Substitutions in an antibody Fv against a cupin domain protein

The target was a cupin type-2 domain-containing protein from candidate division MSBL1, or possibly one domain of it: MTNENDWIKGEGYRKKVLYDEGDLSSEGVRIQYVEVDAGDRVSPHYHKAQTEVYNVQRGKAILGIDDVDYEVEKGDTLICKSGQVHYVINDFSEKFRLLVVKTNYKEGDSYWEVE

The starting binder was an antibody Fv with heavy and light variable domains: VH: EVQLVESGGGLVQPGGSLRLSCAASGFTVRTSYIHWVRKAPGKGLEWVARIFPRFGITRYADSVKGRFTISADTSKNTAYLQMNSLRAEDTAVYYCSRPGGGGPFLLGYWGQGTLVTVSS VL: DIQMTQSPSSLSASVGDRVTITCRASQDIDDDLAWYQEKPGKAPKLLIYSADTLQSGVPSRFSGSRSGTDFTLTISSLQPEDFATYYCQQYDDELITFGQGTKVEIK

Modelled complex:
């Protein structure tokens, strides 16, 4: 059960770290939720080392990965490899939630394109 | 097959203007980074500008800031470089390019270029 | 801007020679360095990225390496199709920059 007070706000989203490297006894692995409210979006960004696996927990969104917009909904699973530019656009009516598994996790490994 | 085709180059006087086009096929310009890179006679490659149309994000090299504008018409799957206040040092072959993987800045696909000559 | 300094500006070599081209960054760019090949009348072609990783379809005679801010492209046994101009490119900064190029000519 998720505690709302454990969420950390970012630009257009919030995240909750469920398990980090210490919890998993494995360097470079992290499991987290990411939420994007209706009407919000996450700007294009990429990772130089990290790979991310997504599973949609709630809602719908456009999940862009490289040159493809994927319309995703609950139950969908996708992968975003290192180097792939990705973003989230929630132009739908409900909160969007992803379960995110990161491998090759490295602090500071997010490179953003914002205007 | 991914293809990029530049057009619109030509001879123009200093202070003049010119618009280059980059017609794309085999991928969607709206969701891709598009770059312009130029090669002046006797010189090396110089990055000029990039756009990510989905979010309207643009970036420019200092040498062209304020004079050049990159844009895209997603309905035509085409990017543009509007060049104003042209100078002799802008004389170059202009390439459009897109990433081939490994991030937005590794330019794996290139057009064949279009020549711009700025001369009085 | 991050300045990329290539050397030499040109070199002459024979088929079968080992060729080495150097690129120095004006600041630390981690492994964010690519190499491109340009032939007359043709668009540049990506050869190597992340300093030492070959792009798919690039012959294994090409290799890259890094020592601090110094990067090296090596062609272990030069072939006739390798006579071209080579550029390094950094992509660590939002404003990507290229070296000035190295022309490899037939001796």
């Amino acid at each position: 059960m998720t505690n709302e007070n454990d969420w950390i706000k970012g630009e257009g989203y919030r995240k909750k770290v469920l398990y980090d490297e210490g919890d998993l006894s494995s360097e470079g692995v992290r499991i987290q939720y990411v939420e994007v409210d209706a009407g919000d979006r996450v700007s294009p960004h990429y990772h130089k080392a990290q790979t991310e696996v997504y599973n949609v927990q709630r809602g719908k969104a456009i999940l862009g990965i490289d040159d493809v917009d994927y319309e995703v909904e609950k139950g969908d699973t996708l992968i975003c490899k290192s180097g792939q530019v990705h973003y989230v656009i929630n132009d739908f009516s409900e909160k969007f939630r992803l379960l995110v598994v990161k491998t090759n996790y490295k602090e500071g490994d997010s490179y953003w394109e914002v205007e | 097959e991914v293809q990029l085709v530049e057009s619109g180059g030509g001879l123009v006087q200093p202070g003049g203007s010119l618009r280059l086009s980059c017609a794309a096929s085999g991928f969607t310009v709206r969701t891709s980074y598009i770059h312009w890179v130029r090669k002046a006679p006797g010189k090396g490659l110089e990055w000029v500008a990039r756009i990510f149309p989905r979010f309207g994000i643009t970036r420019y090299a200092d040498s062209v800031k304020g004079r050049f504008t990159i844009s895209a018409d997603t309905s035509k799957n085409t990017a543009y470089l509007q060049m104003n206040s042209l100078r002799a040092e802008d004389t170059a072959v202009y390439y459009c390019s897109r990433p081939g993987g490994g991030g937005p800045f590794l330019l794996g696909y290139w057009g064949q270029g279009t020549l711009v000559t700025v001369s009085s | 801007d991050i300045q990329m300094t290539q050397s030499p500006s040109s070199l002459s070599a024979s088929v079968g020679d080992r060729v080495t081209i150097t690129c120095r960054a004006s600041q630390d760019i981690d492994d964010d360095l690519a190499w491109y090949q340009e032939k007359p009348g043709k668009a540049p072609k990506l050869l190597i990225y992340s300093a030492d990783t070959l792009q798919s379809g690039v012959p294994s005679r090409f290799s890259g390496s890094r020592s601090g801010t110094d990067f090296t492209l090596t062609i272990s046994s030069l072939q006739p199709e390798d006579f071209a101009t080579y550029y390094c490119q950094q992509y660590d900064d939002e404003l990507i920059t290229f070296g000035q190029g190295t022309k490899v000519e037939i001796k």

The site combined strand residues, including Val42, Tyr87 and Ile89, with loops bearing Pro44, Tyr46, Lys48 and Val85. It also presented the acidic Asp67, Asp69, Glu113 and Glu115. Residues are numbered sequentially along each chain, and antibody positions are marked heavy or light. All structures and binding effects here were computed, not measured. Each step was compared with the parent sequence, meaning the best design up to that point.

With heavy S32Y in place, the target was predicted to be engaged far worse than by the parent sequence. Heavy Ser32, in CDR-H1, had only grazed target Asp67, and the variant gave no reliable model of the complex. A tyrosine ring may have been too bulky here, although there were no new contacts to confirm that.

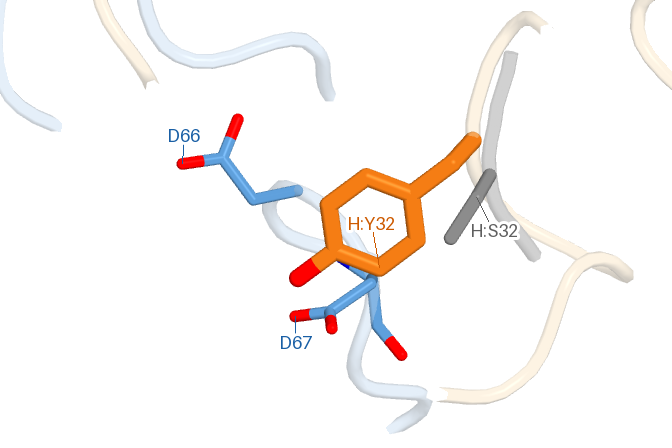
Heavy S32Y laid onto the parent's pose near target Asp66 and Asp67, with the old side chain gray, the new one orange and target residues blue. In every panel, a dashed line is a polar contact in that particular model; the text goes by what most predictions agree on, which may be fewer bonds.

Introduced into this binder, heavy G103T was a large setback for predicted binding. Heavy Gly103, in CDR-H3, had made a backbone-to-backbone hydrogen bond with target Gly83, whereas the variant could not be placed with confidence. Glycine allows close approaches and backbone angles that a branched threonine resists, which could explain the loss.

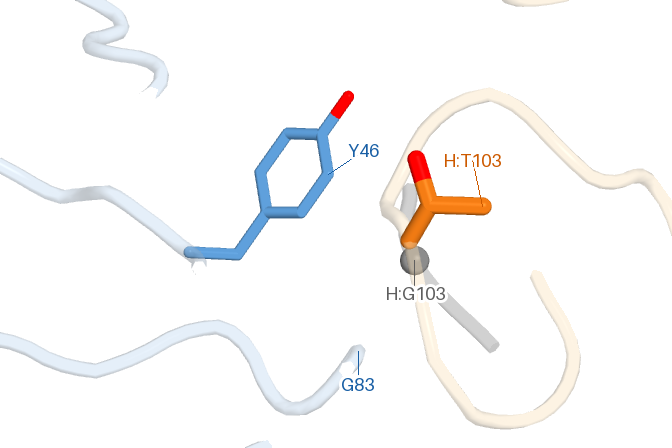
Heavy G103T laid onto the parent's pose, with target Tyr46 and Gly83.

Carrying heavy G102K and light L95R, the binder was predicted to be stronger than the parent sequence, and both substitutions were kept. Heavy Lys102 in CDR-H3 only brushed target Gly83, as the glycine had, and light position 95 in CDR-L3 made no lasting contact before or after. Elsewhere, heavy Arg59 gained a salt bridge with target Glu113. Extra positive charge may have suited this acidic site, but neither new side chain explained the gain directly, and their effects could not be separated.

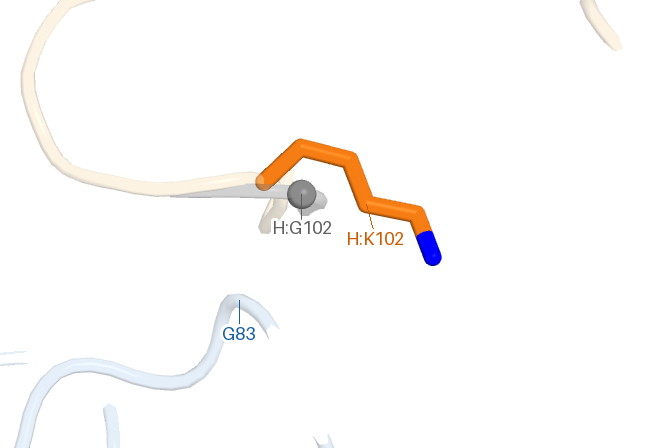
Heavy G102K beside target Gly83.

The short version for heavy P104V was much worse predicted binding. Heavy Pro104 in CDR-H3 had rested against target Tyr46 and Val85, and valine kept only Tyr46. Heavy Tyr33 also lost its packing on target Val85, and heavy Arg98 its salt bridge with target Asp67. These wider changes suggested that the rigid proline had helped shape the loop and position its neighbors.

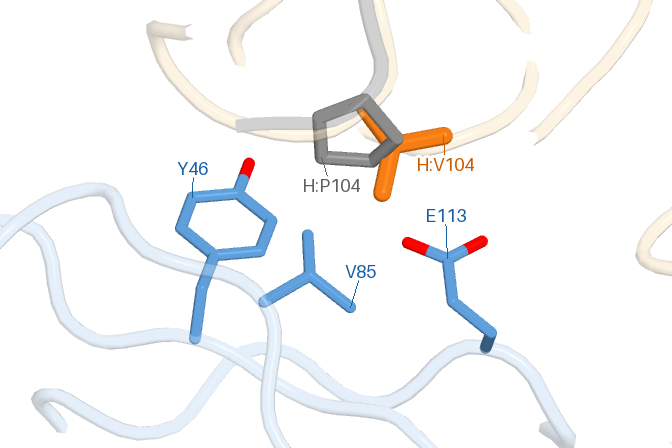
Heavy P104V with target Tyr46, Val85 and Glu113.

With heavy Y33F, predicted binding came out about equal to that of the parent sequence, which was retained. Both rings at this CDR-H1 position packed against target Val85 and Glu113, although the salt bridge from heavy Arg59 to Glu113 disappeared in the variant. The tyrosine hydroxyl had bonded to Glu113 in the starting design but not in this parent, so the ring seemed to supply most of the residue's value.

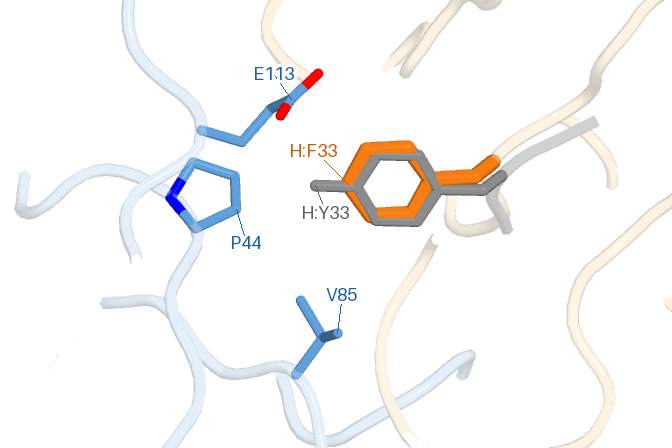
Heavy Y33F with target Pro44, Val85 and Glu113.

The next step was heavy I57V, which was predicted to hurt binding greatly. Heavy Ile57 in CDR-H2 had lain against target Pro44, Glu113 and Glu115, while valine reached only Glu113. Valine is just one methyl group smaller, but that extra length apparently let isoleucine span the gap to the proline.

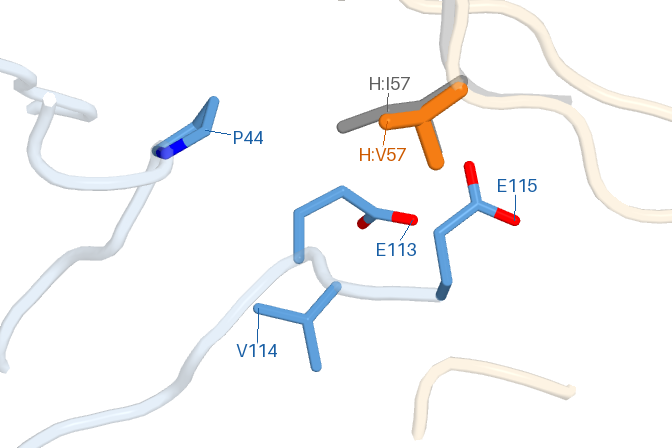
Heavy I57V with target Pro44, Glu113, Val114 and Glu115.

With heavy F55I in place, the modelled engagement of the target was far poorer than for the parent sequence. Heavy Phe55 in CDR-H2 had covered target Arg41, Ser43, Pro44, Tyr87 and Ile89, and no dependable pose emerged with isoleucine. Both residues are hydrophobic, so this patch probably needed the breadth and flatness of an aromatic ring.

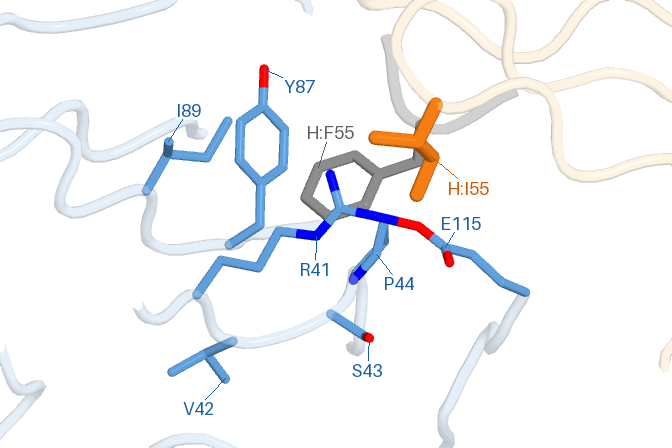
Heavy F55I laid onto the parent's pose, with target Arg41, Val42, Ser43, Pro44, Tyr87, Ile89 and Glu115.

Introduced together, heavy T31S/G103T dealt a large setback to computed binding. Heavy Thr31 in CDR-H1 had packed on target Asp67 and hydrogen-bonded to its backbone. Serine kept the packing but bonded to target Asp69 and Tyr87 instead. Heavy Thr103 leaned on target Tyr46 and lacked the glycine's backbone bond to Gly83. Since G103T had already fared badly alone, it was the likelier cause, and the serine's own effect remained unknown.

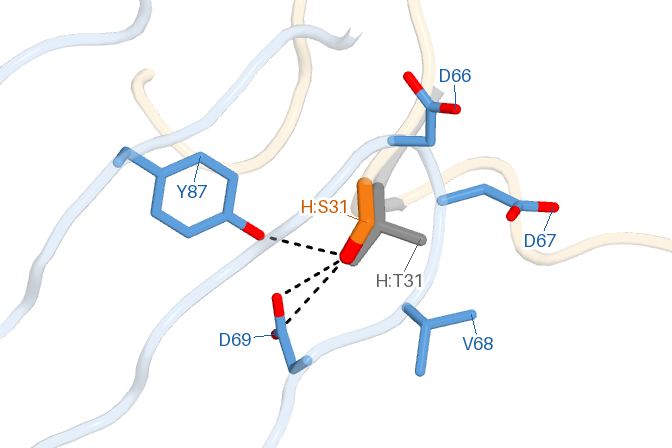
Heavy T31S with target Asp66, Asp67, Val68, Asp69 and Tyr87.

Carrying heavy Y33T/R54M, the binder was expected to be far weaker than the parent sequence. Heavy Tyr33 had packed on target Val85 and Glu113, while heavy Arg54 in CDR-H2 had formed a salt bridge with target Asp69 and lain along Tyr87 and Ile89. The variant had no trustworthy pose. Threonine removed the ring that phenylalanine had preserved, and methionine removed the charge, so either or both could have been responsible.

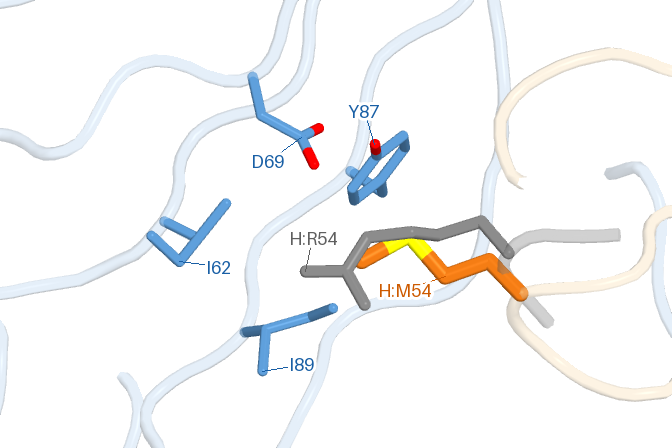
Heavy R54M with target Ile62, Asp69, Tyr87 and Ile89.

For heavy R59H, the short version was a much poorer binding prediction. Heavy Arg59 in CDR-H2 had made a salt bridge with target Glu113 and a hydrogen bond to the backbone of Val114. With histidine, the placement of the binder became uncertain. Being shorter and mostly uncharged at neutral pH, histidine was probably a poor partner for this acidic tail of the target.

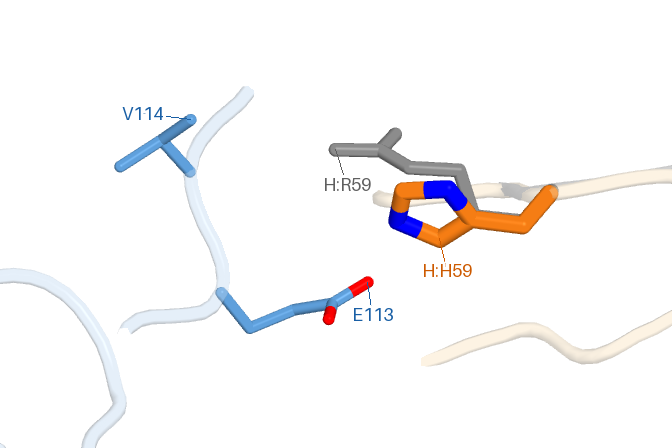
Heavy R59H laid onto the parent's pose, with target Glu113 and Val114.

With heavy G56D, computed binding came out stronger than for the parent sequence, and the substitution was carried forward. Neither glycine nor aspartate at this CDR-H2 position held a steady contact with the target. Elsewhere, heavy Tyr33 regained its hydrogen bond to target Glu113 and light Asp92 gained a backbone hydrogen bond to target Lys48, while heavy Arg59 lost its salt bridge with Glu113. Aspartate might have steadied the loop between heavy Phe55 and Ile57, but the contacts did not establish a cause.

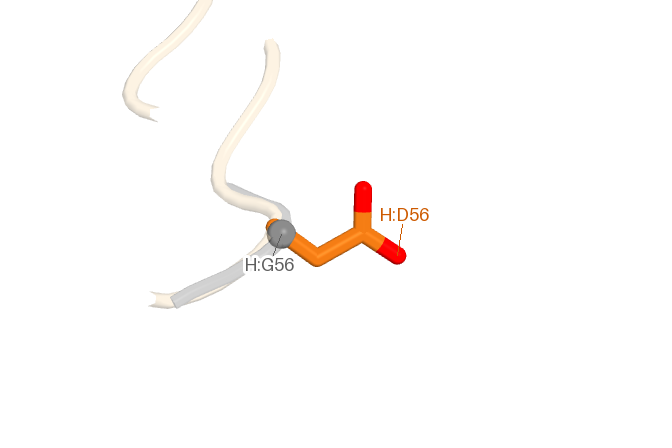
Heavy G56D, with no target residue close enough to be drawn.

Next came light D92L, which hurt predicted binding, though less severely than the earlier losses. Light Asp92 in CDR-L3 had held target Lys48 through both a salt bridge and a backbone hydrogen bond. Leucine kept the backbone bond but could not pair with the lysine's charge, which pointed to the carboxylate as the useful feature.

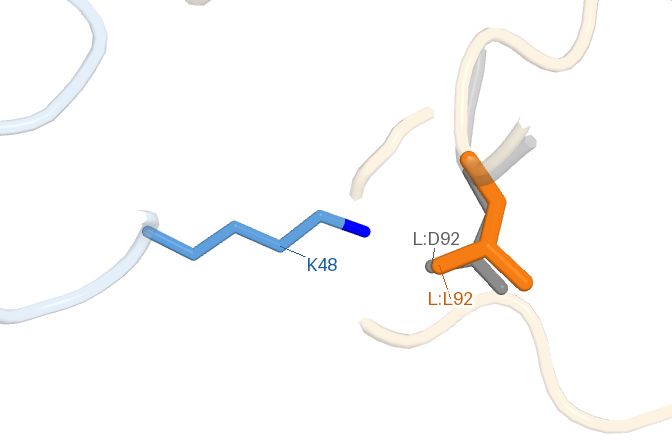
Light D92L beside target Lys48.

With heavy T31R/F52I in place, the target was predicted to be engaged much less well than by the parent sequence. Heavy Thr31 had fitted against target Asp67 and bonded to its backbone, and heavy Phe52 in CDR-H2 had packed on target Pro44 and Tyr87. The variant yielded no convincing complex. Arginine may have been too large despite the nearby acids, or isoleucine may have failed to replace the ring; the pair did not reveal which.

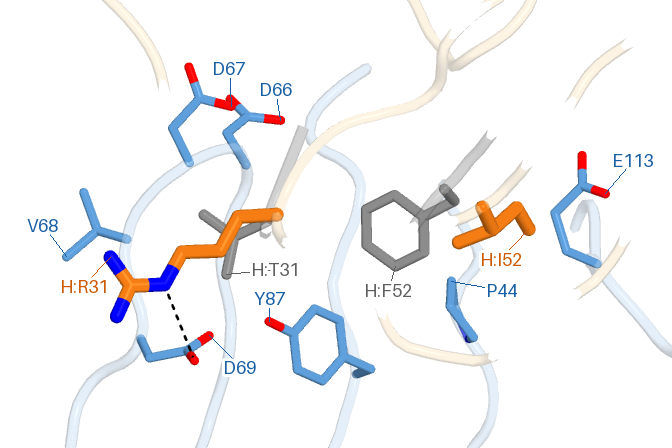
Heavy T31R/F52I with target Pro44, Asp66, Asp67, Val68, Asp69, Tyr87 and Glu113.

Introduced into this binder, heavy F105Y and light E94Q together improved predicted binding, and both were kept. Heavy Phe105 in CDR-H3 had only skimmed target Tyr46 and Glu113, whereas tyrosine packed against Tyr46. Light Glu94 in CDR-L3 had sat near the like charge of target Glu113. Neutral glutamine removed that pairing, packed on target Val114 and hydrogen-bonded to its backbone. Heavy Arg59 also gained a salt bridge with target Glu115, although heavy Arg98 lost its bridge to Asp67 and heavy Arg54 came near the positive target Arg41. Better packing and relief of repulsion were both plausible reasons, but neither substitution was tested alone.

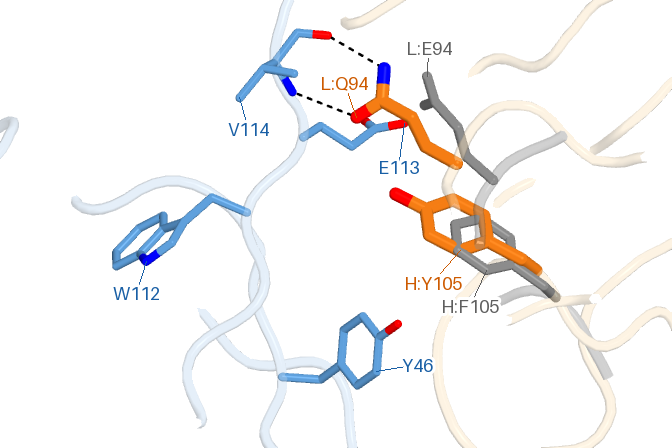
Light E94Q and heavy F105Y with target Tyr46, Trp112, Glu113 and Val114.

The best design overall carried heavy G56D/G102K/F105Y and light E94Q/L95R. It had a confidently modelled interface and was predicted to bind far better than the starting Fv.

Its sequence was: VH: EVQLVESGGGLVQPGGSLRLSCAASGFTVRTSYIHWVRKAPGKGLEWVARIFPRFDITRYADSVKGRFTISADTSKNTAYLQMNSLRAEDTAVYYCSRPGGKGPYLLGYWGQGTLVTVSS VL: DIQMTQSPSSLSASVGDRVTITCRASQDIDDDLAWYQEKPGKAPKLLIYSADTLQSGVPSRFSGSRSGTDFTLTISSLQPEDFATYYCQQYDDQRITFGQGTKVEIK

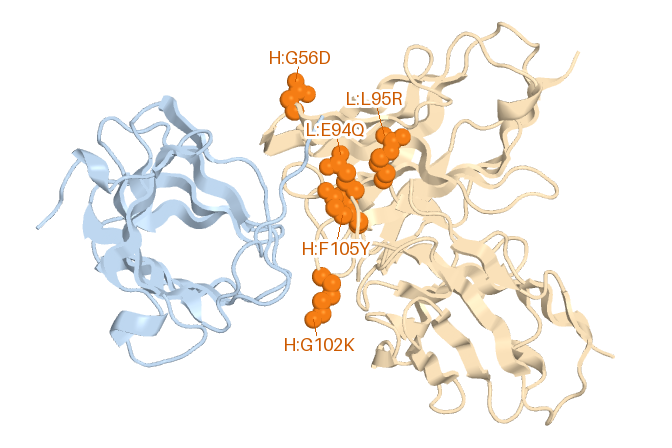
The whole final complex, with the target pale blue, the binder pale orange and side chains that differ from the start as orange spheres.

For this target, the predictions favored close packing around Pro44, Tyr87 and Ile89, with an aromatic ring at heavy 55 and the full length of isoleucine at heavy 57. Heavy Phe52 shared that patch, though it was never changed alone. Over target Val85, either tyrosine or phenylalanine served at heavy 33. In CDR-H3, the models preferred heavy Gly103 for its backbone bond to target Gly83 and heavy Pro104 against Tyr46 and Val85.

Around this packing, the predictions favored complementary charge: arginine at heavy 59 for target Glu113 or Glu115, and aspartate at light 92 for target Lys48. Heavy Arg30 and Arg54 also paired with target Asp69, heavy Arg50 with Glu113 and light Asp32 with Lys48, though none was tested singly. Heavy Asp56 helped without a steady target contact, while heavy Lys102 with light Arg95, and heavy Tyr105 with light Gln94, were supported only as pairs. The models argued against adding bulk at heavy 32 or 103, shrinking the packing residues at heavy 55 or 57, replacing the proline at heavy 104, and removing the charge at heavy 59 or light 92.